A histidine at the end of a helix, just before the chain turns into a short glycine-alanine-tyrosine-serine loop, was the landmark of this site, with mostly charged side chains around it. The target was a DUF4276 family protein from Polyangia, possibly just one domain of it, and the binder was a 64-residue minibinder. All the structures and outcomes described here were computed, and none was measured in an experiment.

Target sequence: MKKRRRLYVLCEDALQQRFVERLADRWGIGPRQRKIDASPRARGSAAQYVLERYTDAVRQWRAESHDPNVGLLVVVDGDEHGVARRRQQLAQRLKDSKQEPIAPSDPVAVIVPTWHIEAWIAWLCGHRPIDEQTRYKEDDEEGRVVARKIEHGAYSPQRAVDAWTPPASDEEAHVPSLTDARREVRRLGV

Starting binder: MDDEYPEEDVNLALDSLLKEGGLSLNSSPEEFFDHLASAVARGELKEAIARHIARAFLRRRAAQ

Backbone model:
């Protein structure tokens, strides 16, 4: 055991935190090897929490970047903004703070569910169909079903993460933000 | 109760909690209930669904 991986995490809320904890466990990054910064607030306002803290999280990682085993994982829902706009907001925050952009080789991964992470969890738990442009909340029958199954633990982060590394599938074309996230986390060397 | 907590969903939640805790149906009920209580304390589960999961655990153990 010559190599000990460490992970800083910045995410919106408890559900994102639970998802990332299960991913980290799968990667062999235990509780003592990770530090998670998550808002206790409701999801909507929690994206602002990530935007406001991103530049400090990058600065903290950069202070330890001499160690190639230290990475940063950032999770933020796209919401009504979507993936591209959200990534642009983070990049702009970094530029406004006078920090260098994240380099292609940096172990800094930013993953963005198109609307919210509930779509990833439901998809990974086998729920079909999924439209990642839809908010799965209590505002329609399909949204209520997904929300309840997550609340009850039937659609759990553990079960979702167990399906994280399946063989490539054309079905995932319906959830492109998840495909992008699988690619993005490769930056962490996991 | 039947409509609110379908048996299928309770069983899926039980399976997930067992795996998360590194436990199985052969683990002591005490170990599982401690794990379940922790999940409730962390706000990961509501107490009502946790009771259904506890009963499902005991039921499935008895059926082995």
């Amino acid at each position: 055991m010559k190599k000990r991986r460490r992970l800083y995490v910045l995410c919106e809320d408890a559900l994102q935190q639970r998802f990332v904890e299960r991913l980290a466990d799968r990667w062999g990054i235990g509780p003592r090897q990770r530090k998670i910064d998550a808002s206790p607030r409701a999801r909507g306002s929690a994206a602002q929490y990530v935007l406001e803290r991103y530049t400090d999280a990058v600065r903290q990682w950069r202070a330890e970047s001499h160690d190639p085993n230290v990475g940063l994982l950032v999770v933020v829902d796209g919401d009504e903004h979507g993936v591209a706009r959200r990534r642009q907001q983070l990049a702009q925050r970094l530029k406004d703070s006078k920090q260098e952009p994240i380099a292609p080789s940096d172990p800094v991964a930013v993953i963005v569910p198109t609307w919210h992470i509930e779509a990833w969890i439901a998809w990974l738990c086998g729920h079909r169909p999924i439209d990642e442009q839809t908010r799965y909340k209590e505002d329609d029958e399909e949204g209520r079903v997904v929300a309840r199954k997550i609340e009850h633990g039937a659609y759990s982060p553990q079960r979702a993460v167990d399906a994280w590394t399946p063989p490539a599938s054309d079905e995932e074309a319906h959830v492109p933000s998840l495909t992008d996230a699988r690619r993005e986390v490769r930056r962490l060397g996991v | 109760m039947d409509d609110e907590y379908p048996e299928e969903d309770v069983n899926l939640a039980l399976d997930s909690l067992l795996k998360e805790g590194g436990l199985s149906l052969n683990s002591s009920p005490e170990e599982f209930f401690d794990h379940l209580a922790s999940a409730v304390a962390r706000g990961e589960l509501k107490e009502a669904i946790a009771r259904h999961i506890a009963r499902a655990f005991l039921r499935r153990r008895a059926a082995q």

In the starting model, the binder's first helix lay along the target's G153–S156 loop, while binder Y5 and I49 both touched the histidine, H152. Each mutant was made from the template, meaning the best design up to that point, and compared with it.

The first mutant was K19E+E20Q+I49A. On the binder's first helix, K19 had touched target Q158 and formed a salt bridge with D162, and E20 had paired with target R22. I49, on the third helix, had rested against H152. Placed in the template, these mutations shifted predicted binding sharply for the worse, and no reliable pose emerged. A reversed charge facing D162, a neutralized partner for R22 and a smaller side chain at H152 were all plausible costs, but they could not be separated.

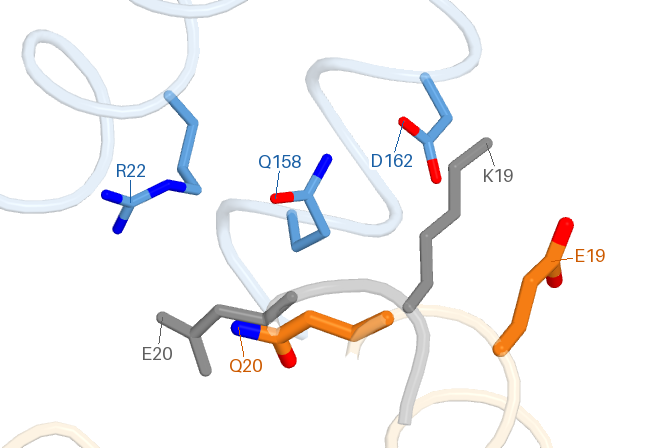
E20Q and K19E with target R22, Q158 and D162, showing old side chains in gray, new ones in orange and target residues in blue. Each close-up shows one of several predicted models, with close polar atoms joined by dashes; the text goes by what most predictions agree on, which may be fewer bonds.

K46S changed a binder loop lysine that had lain against target E151 and formed a salt bridge with it. The template was predicted to remain the better binder. Serine made no consistent contact with the target, probably because it was too short to reach E151.

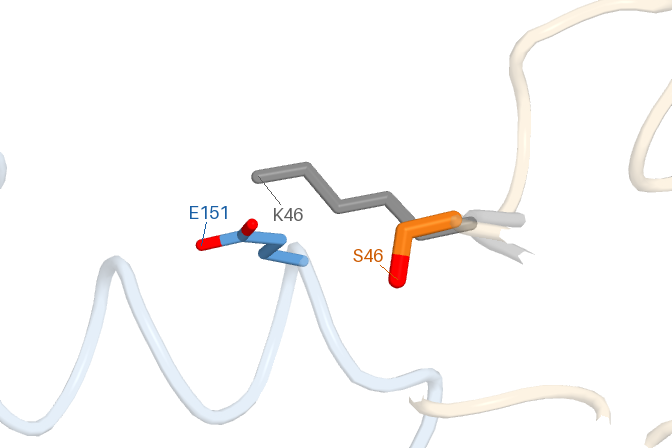
K46S with target E151.

E44K reversed a charge in the same loop, where the glutamate had touched target R18. The predicted consequence was much worse binding. The complex could not be modelled with confidence, but a lysine beside an arginine would be expected to turn attraction into repulsion.

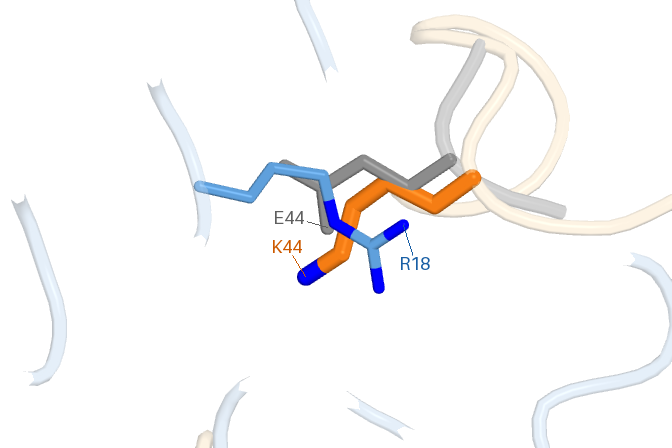
E44K with target R18.

S16N altered a serine on the first helix that had hydrogen-bonded to target S156. Relative to the template, it strengthened the predicted association, and it was carried forward. The asparagine hydrogen-bonded to the backbone of G153 and A154, and both bonded to and lay against R159. An amide can donate and accept hydrogen bonds at once, which likely suited this exposed stretch of backbone beside an arginine. Elsewhere, binder E20 gave up its salt bridge with R22 and touched Q158, while L12 lost contact with R159 and K19 with Q158.

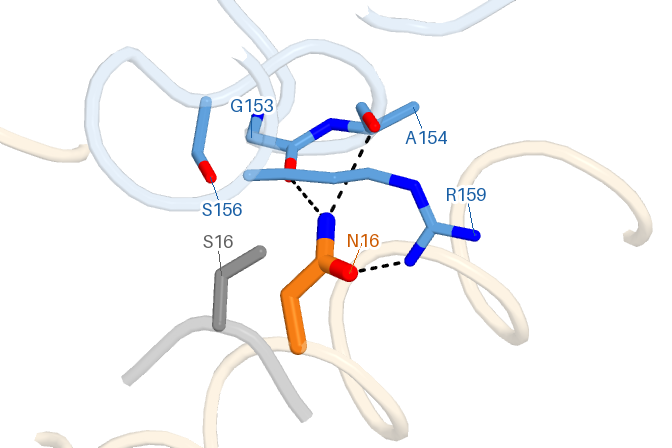
S16N with target G153, A154, S156 and R159.

I49Q put a polar side chain in place of the isoleucine resting on target H152. This mutant was predicted to bind more loosely than the template. The glutamine still touched H152 and added a hydrogen bond to its backbone, and binder L45 also reached H152, although E20 lost Q158. These contacts did not readily explain the decline, a reminder that an extra hydrogen bond need not be a net gain.

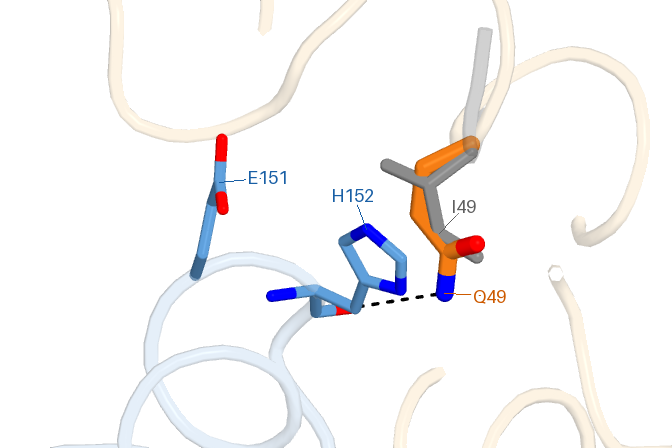
I49Q with target E151 and H152.

L12M changed a leucine on the first helix that by then touched only target A154. In the template, it shifted predicted binding favorably, and it was kept alongside S16N. Methionine contacted A154, Y155 and R159, and binder D9 picked up contact and a hydrogen bond with H152. The longer, unbranched side chain probably fitted more closely along the target loop.

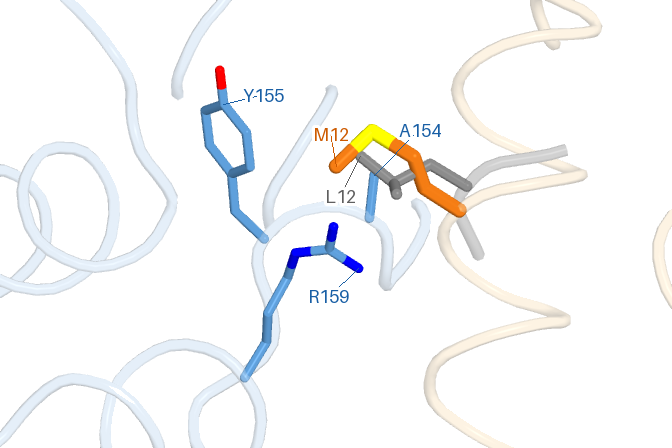
L12M with target A154, Y155 and R159.

N16D replaced the asparagine that had bonded to target R159 and the backbone of G153 and A154. The template was predicted to be the far better binder, and the mutant had no dependable pose. Aspartate is nearly the same shape and might seem a natural partner for R159, but its side chain cannot donate hydrogen bonds. It likely left a negative charge facing backbone carbonyls that needed a donor.

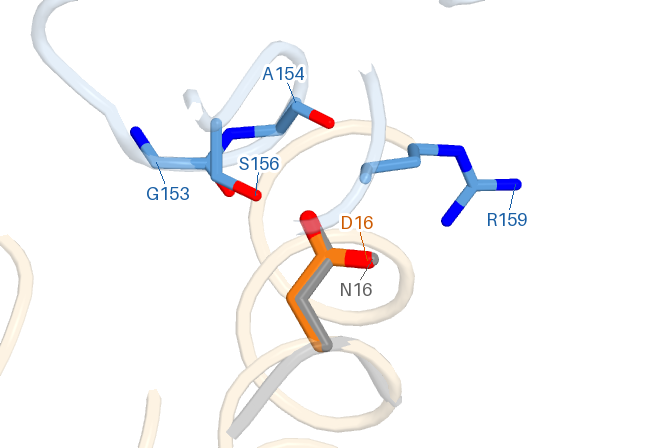
N16D laid onto the earlier design's pose, with target G153, A154, S156 and R159.

D9W put a large aromatic ring on the first helix, where the aspartate had formed a salt bridge with target K149, hydrogen-bonded to H152 and touched A154. Here predicted binding worsened. Tryptophan spread across V145, R148, K149, H152 and A154. The backbone of binder D3 bonded to R148 and I49 reached E151, while Y5 lost H152. The broader contact apparently did not repay the loss of the aspartate's polar interactions.

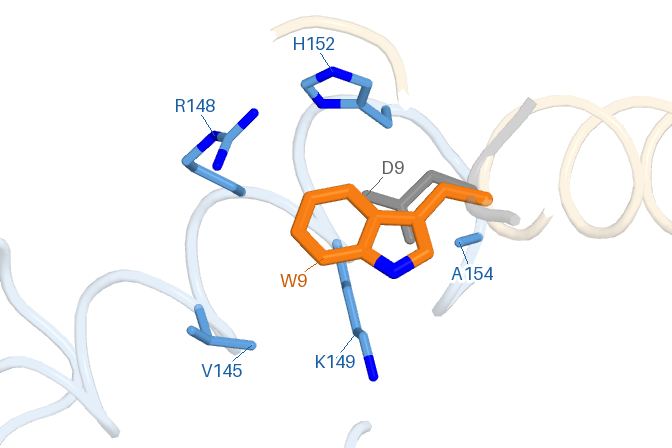
D9W with target V145, R148, K149, H152 and A154.

D9I offered a smaller, branched hydrophobic group in place of that same partner of K149 and H152. It greatly weakened the predicted association, leaving no trustworthy placement for the binder. Isoleucine could neither pair with the lysine nor bond to the histidine, which may account for the loss.

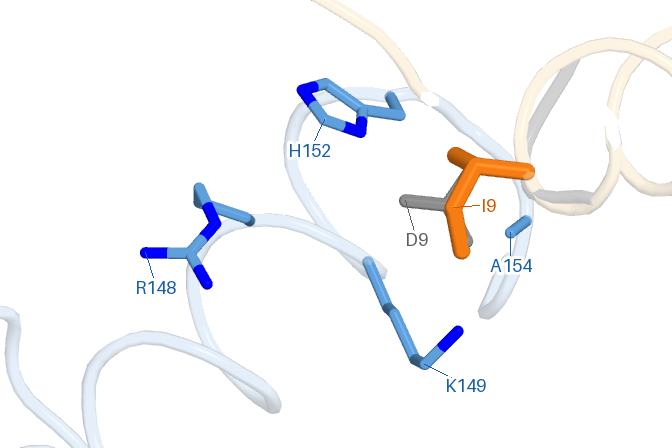
D9I laid onto the earlier design's pose, with target R148, K149, H152 and A154.

E44K was then tried on the template carrying L12M+S16N, in which the glutamate still touched target R18. This mutant was predicted to bind more loosely. It did yield a pose this time, with the lysine only grazing R18, as might be expected of like charges avoiding each other.

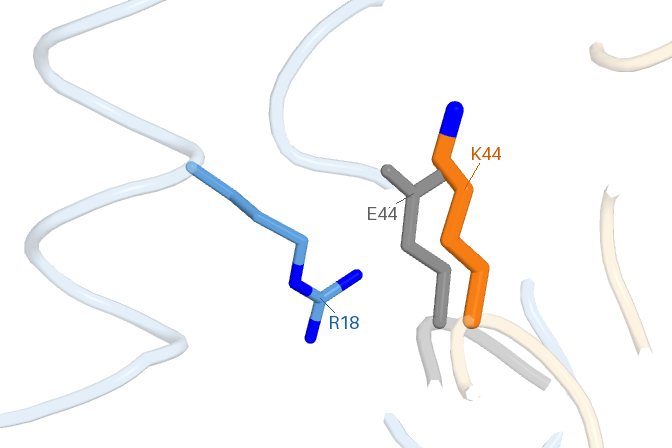
E44K with target R18.

L45K changed the neighboring loop leucine, which had only brushed target E151, H152 and G153. Introducing it shifted predicted binding unfavorably. The lysine made marginal contact with H152 and G153 and formed no salt bridge with E151. Meanwhile binder D9 lost its interactions with H152, and K46 no longer lay against E151. The leucine may have been helping to position its neighbors.

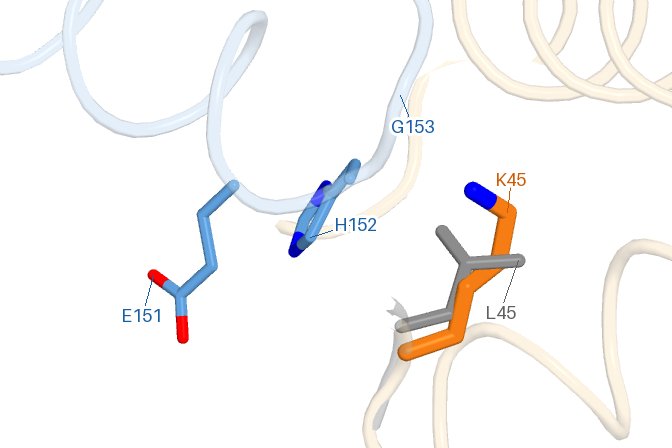
L45K with target E151, H152 and G153.

D9F placed a phenyl ring where the aspartate had engaged target K149, H152 and A154. The template was predicted to outperform it by a wide margin, and no convincing pose was found. All three hydrophobic replacements had thus fallen short, suggesting that the carboxylate mattered. Tryptophan's broad contact may have softened the loss, but there were no contacts for the other two to compare it with.

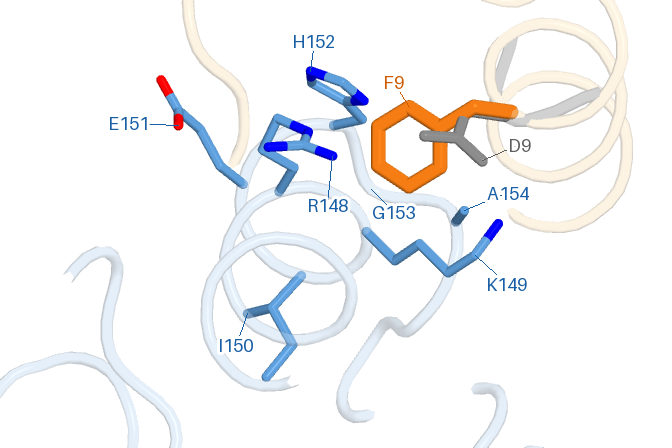
D9F laid onto the earlier design's pose, with target R148, K149, I150, E151, H152, G153 and A154.

E4K+M12Y+N16I altered the binder's N-terminal loop and first helix together. E4 had only skimmed target H152, M12 had lain against A154, Y155 and R159, and N16 had bonded to the loop backbone and R159. The predicted result was far poorer binding, with no reliable pose. Isoleucine could not make the amide's hydrogen bonds, and tyrosine may have been too bulky for methionine's place, but neither they nor E4K could be blamed individually.

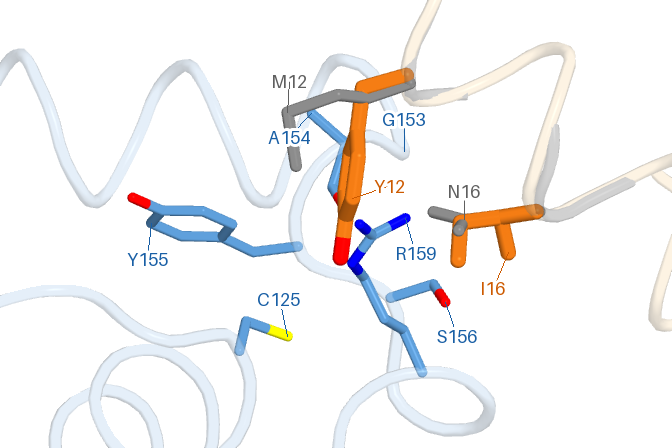
N16I and M12Y laid onto the earlier design's pose, with target C125, G153, A154, Y155, S156 and R159.

E44W+K46P+I49Q reworked the loop and the third helix. E44 had touched target R18, K46 had formed a salt bridge with E151, and I49 had rested on H152. Relative to the template, the combination strengthened the predicted association, and all three mutations were carried forward. W44 lay against R18, P46 touched E151 and H152, and Q49 contacted H152 and bonded to its backbone. Binder E20 formed salt bridges with R18 and R22, while D9 lost H152.

An indole can stack favorably against arginine, and proline may have stiffened the loop while preserving the contact with E151 that serine had lacked. No single mutation could take the credit, however. I49Q alone had lowered predicted binding in an earlier template, so it either behaved differently in this company or was outweighed by the others.

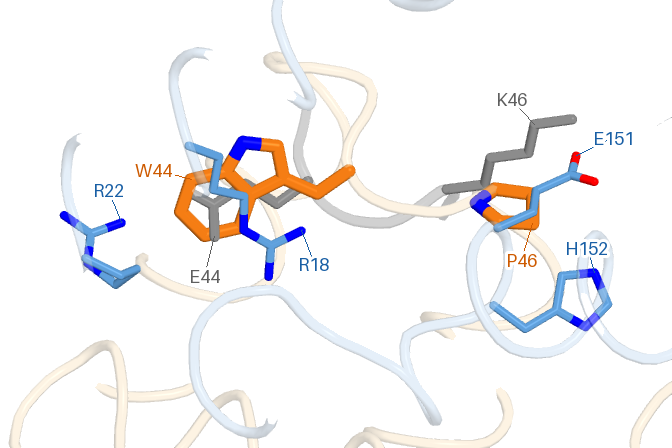
E44W and K46P with target R18, R22, E151 and H152.

N16D+K19A+P46K came next. In this template, N16 had bonded to target S156 and R159 as well as the backbone of G153 and A154, K19 had touched Q158 and paired with D162, and P46 had contacted E151 and H152. The mutant was predicted to bind much more loosely, and it could not be placed with confidence. N16D had done as much by itself before, so the result said little about K19A or P46K.

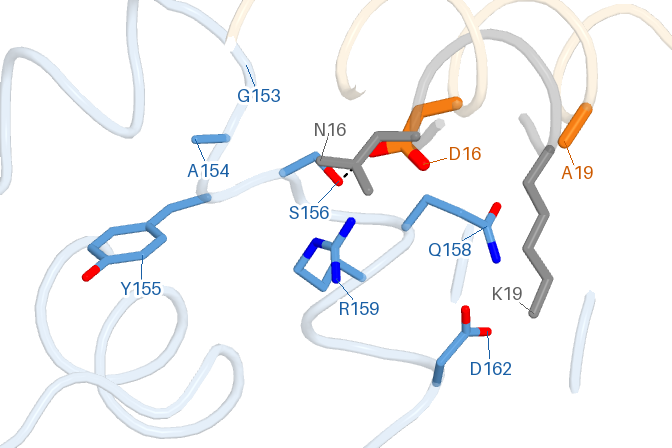
N16D and K19A laid onto the earlier design's pose, with target G153, A154, Y155, S156, Q158, R159 and D162.

Y5S removed the N-terminal loop ring that had leaned on target H152. It left predicted binding about where it was, and the template stayed unchanged. Serine scarcely reached the histidine, suggesting that the ring had added little, perhaps because P46 and Q49 also covered H152.

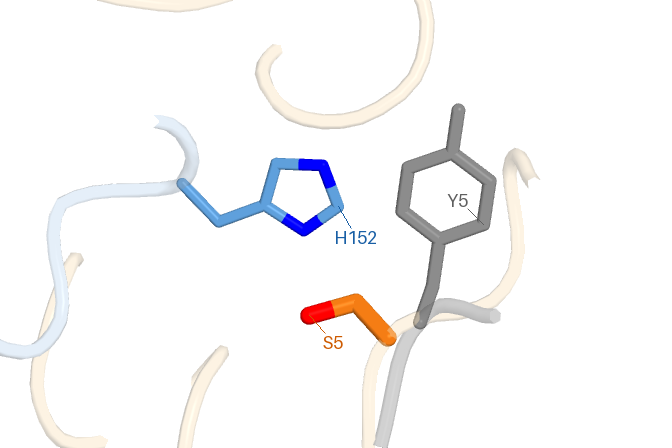
Y5S with target H152.

The best design overall therefore carried L12M+S16N+E44W+K46P+I49Q. Its interface was modelled with confidence, and it was predicted to bind far better than the starting design.

Final binder: MDDEYPEEDVNMALDNLLKEGGLSLNSSPEEFFDHLASAVARGWLPEAQARHIARAFLRRRAAQ

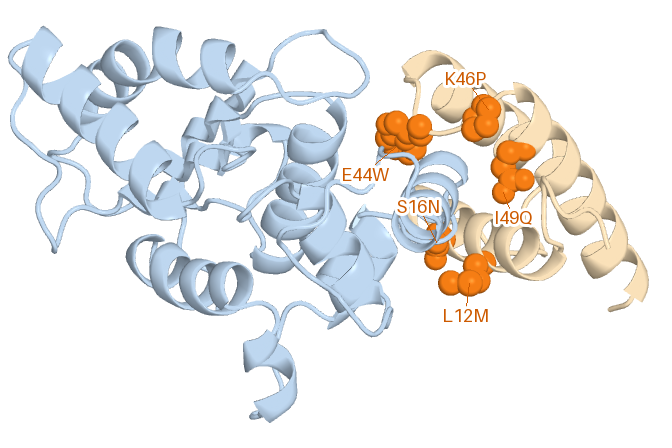
The whole final complex, with the target in pale blue, the binder in pale orange and the side chains that differ from the start as orange spheres.

For this target, the predictions favored a helix fitted along the G153–S156 loop. Binder position 16 did best with a neutral amide that could bond to both the loop backbone and R159, position 12 with a flexible methionine against A154, Y155 and R159, and position 9 with an aspartate facing K149. K19 and E20 supplied complementary charges for target D162 and for R18 and R22, although neither was tested alone. Beside that helix, the predictions favored W44, P46 and Q49 as a set, covering R18, E151 and H152, while the ring at position 5 appeared dispensable. They argued against aspartate at 16, hydrophobic replacements at 9, lysine at 44 or 45, and a serine at 46 that left E151 without its partner.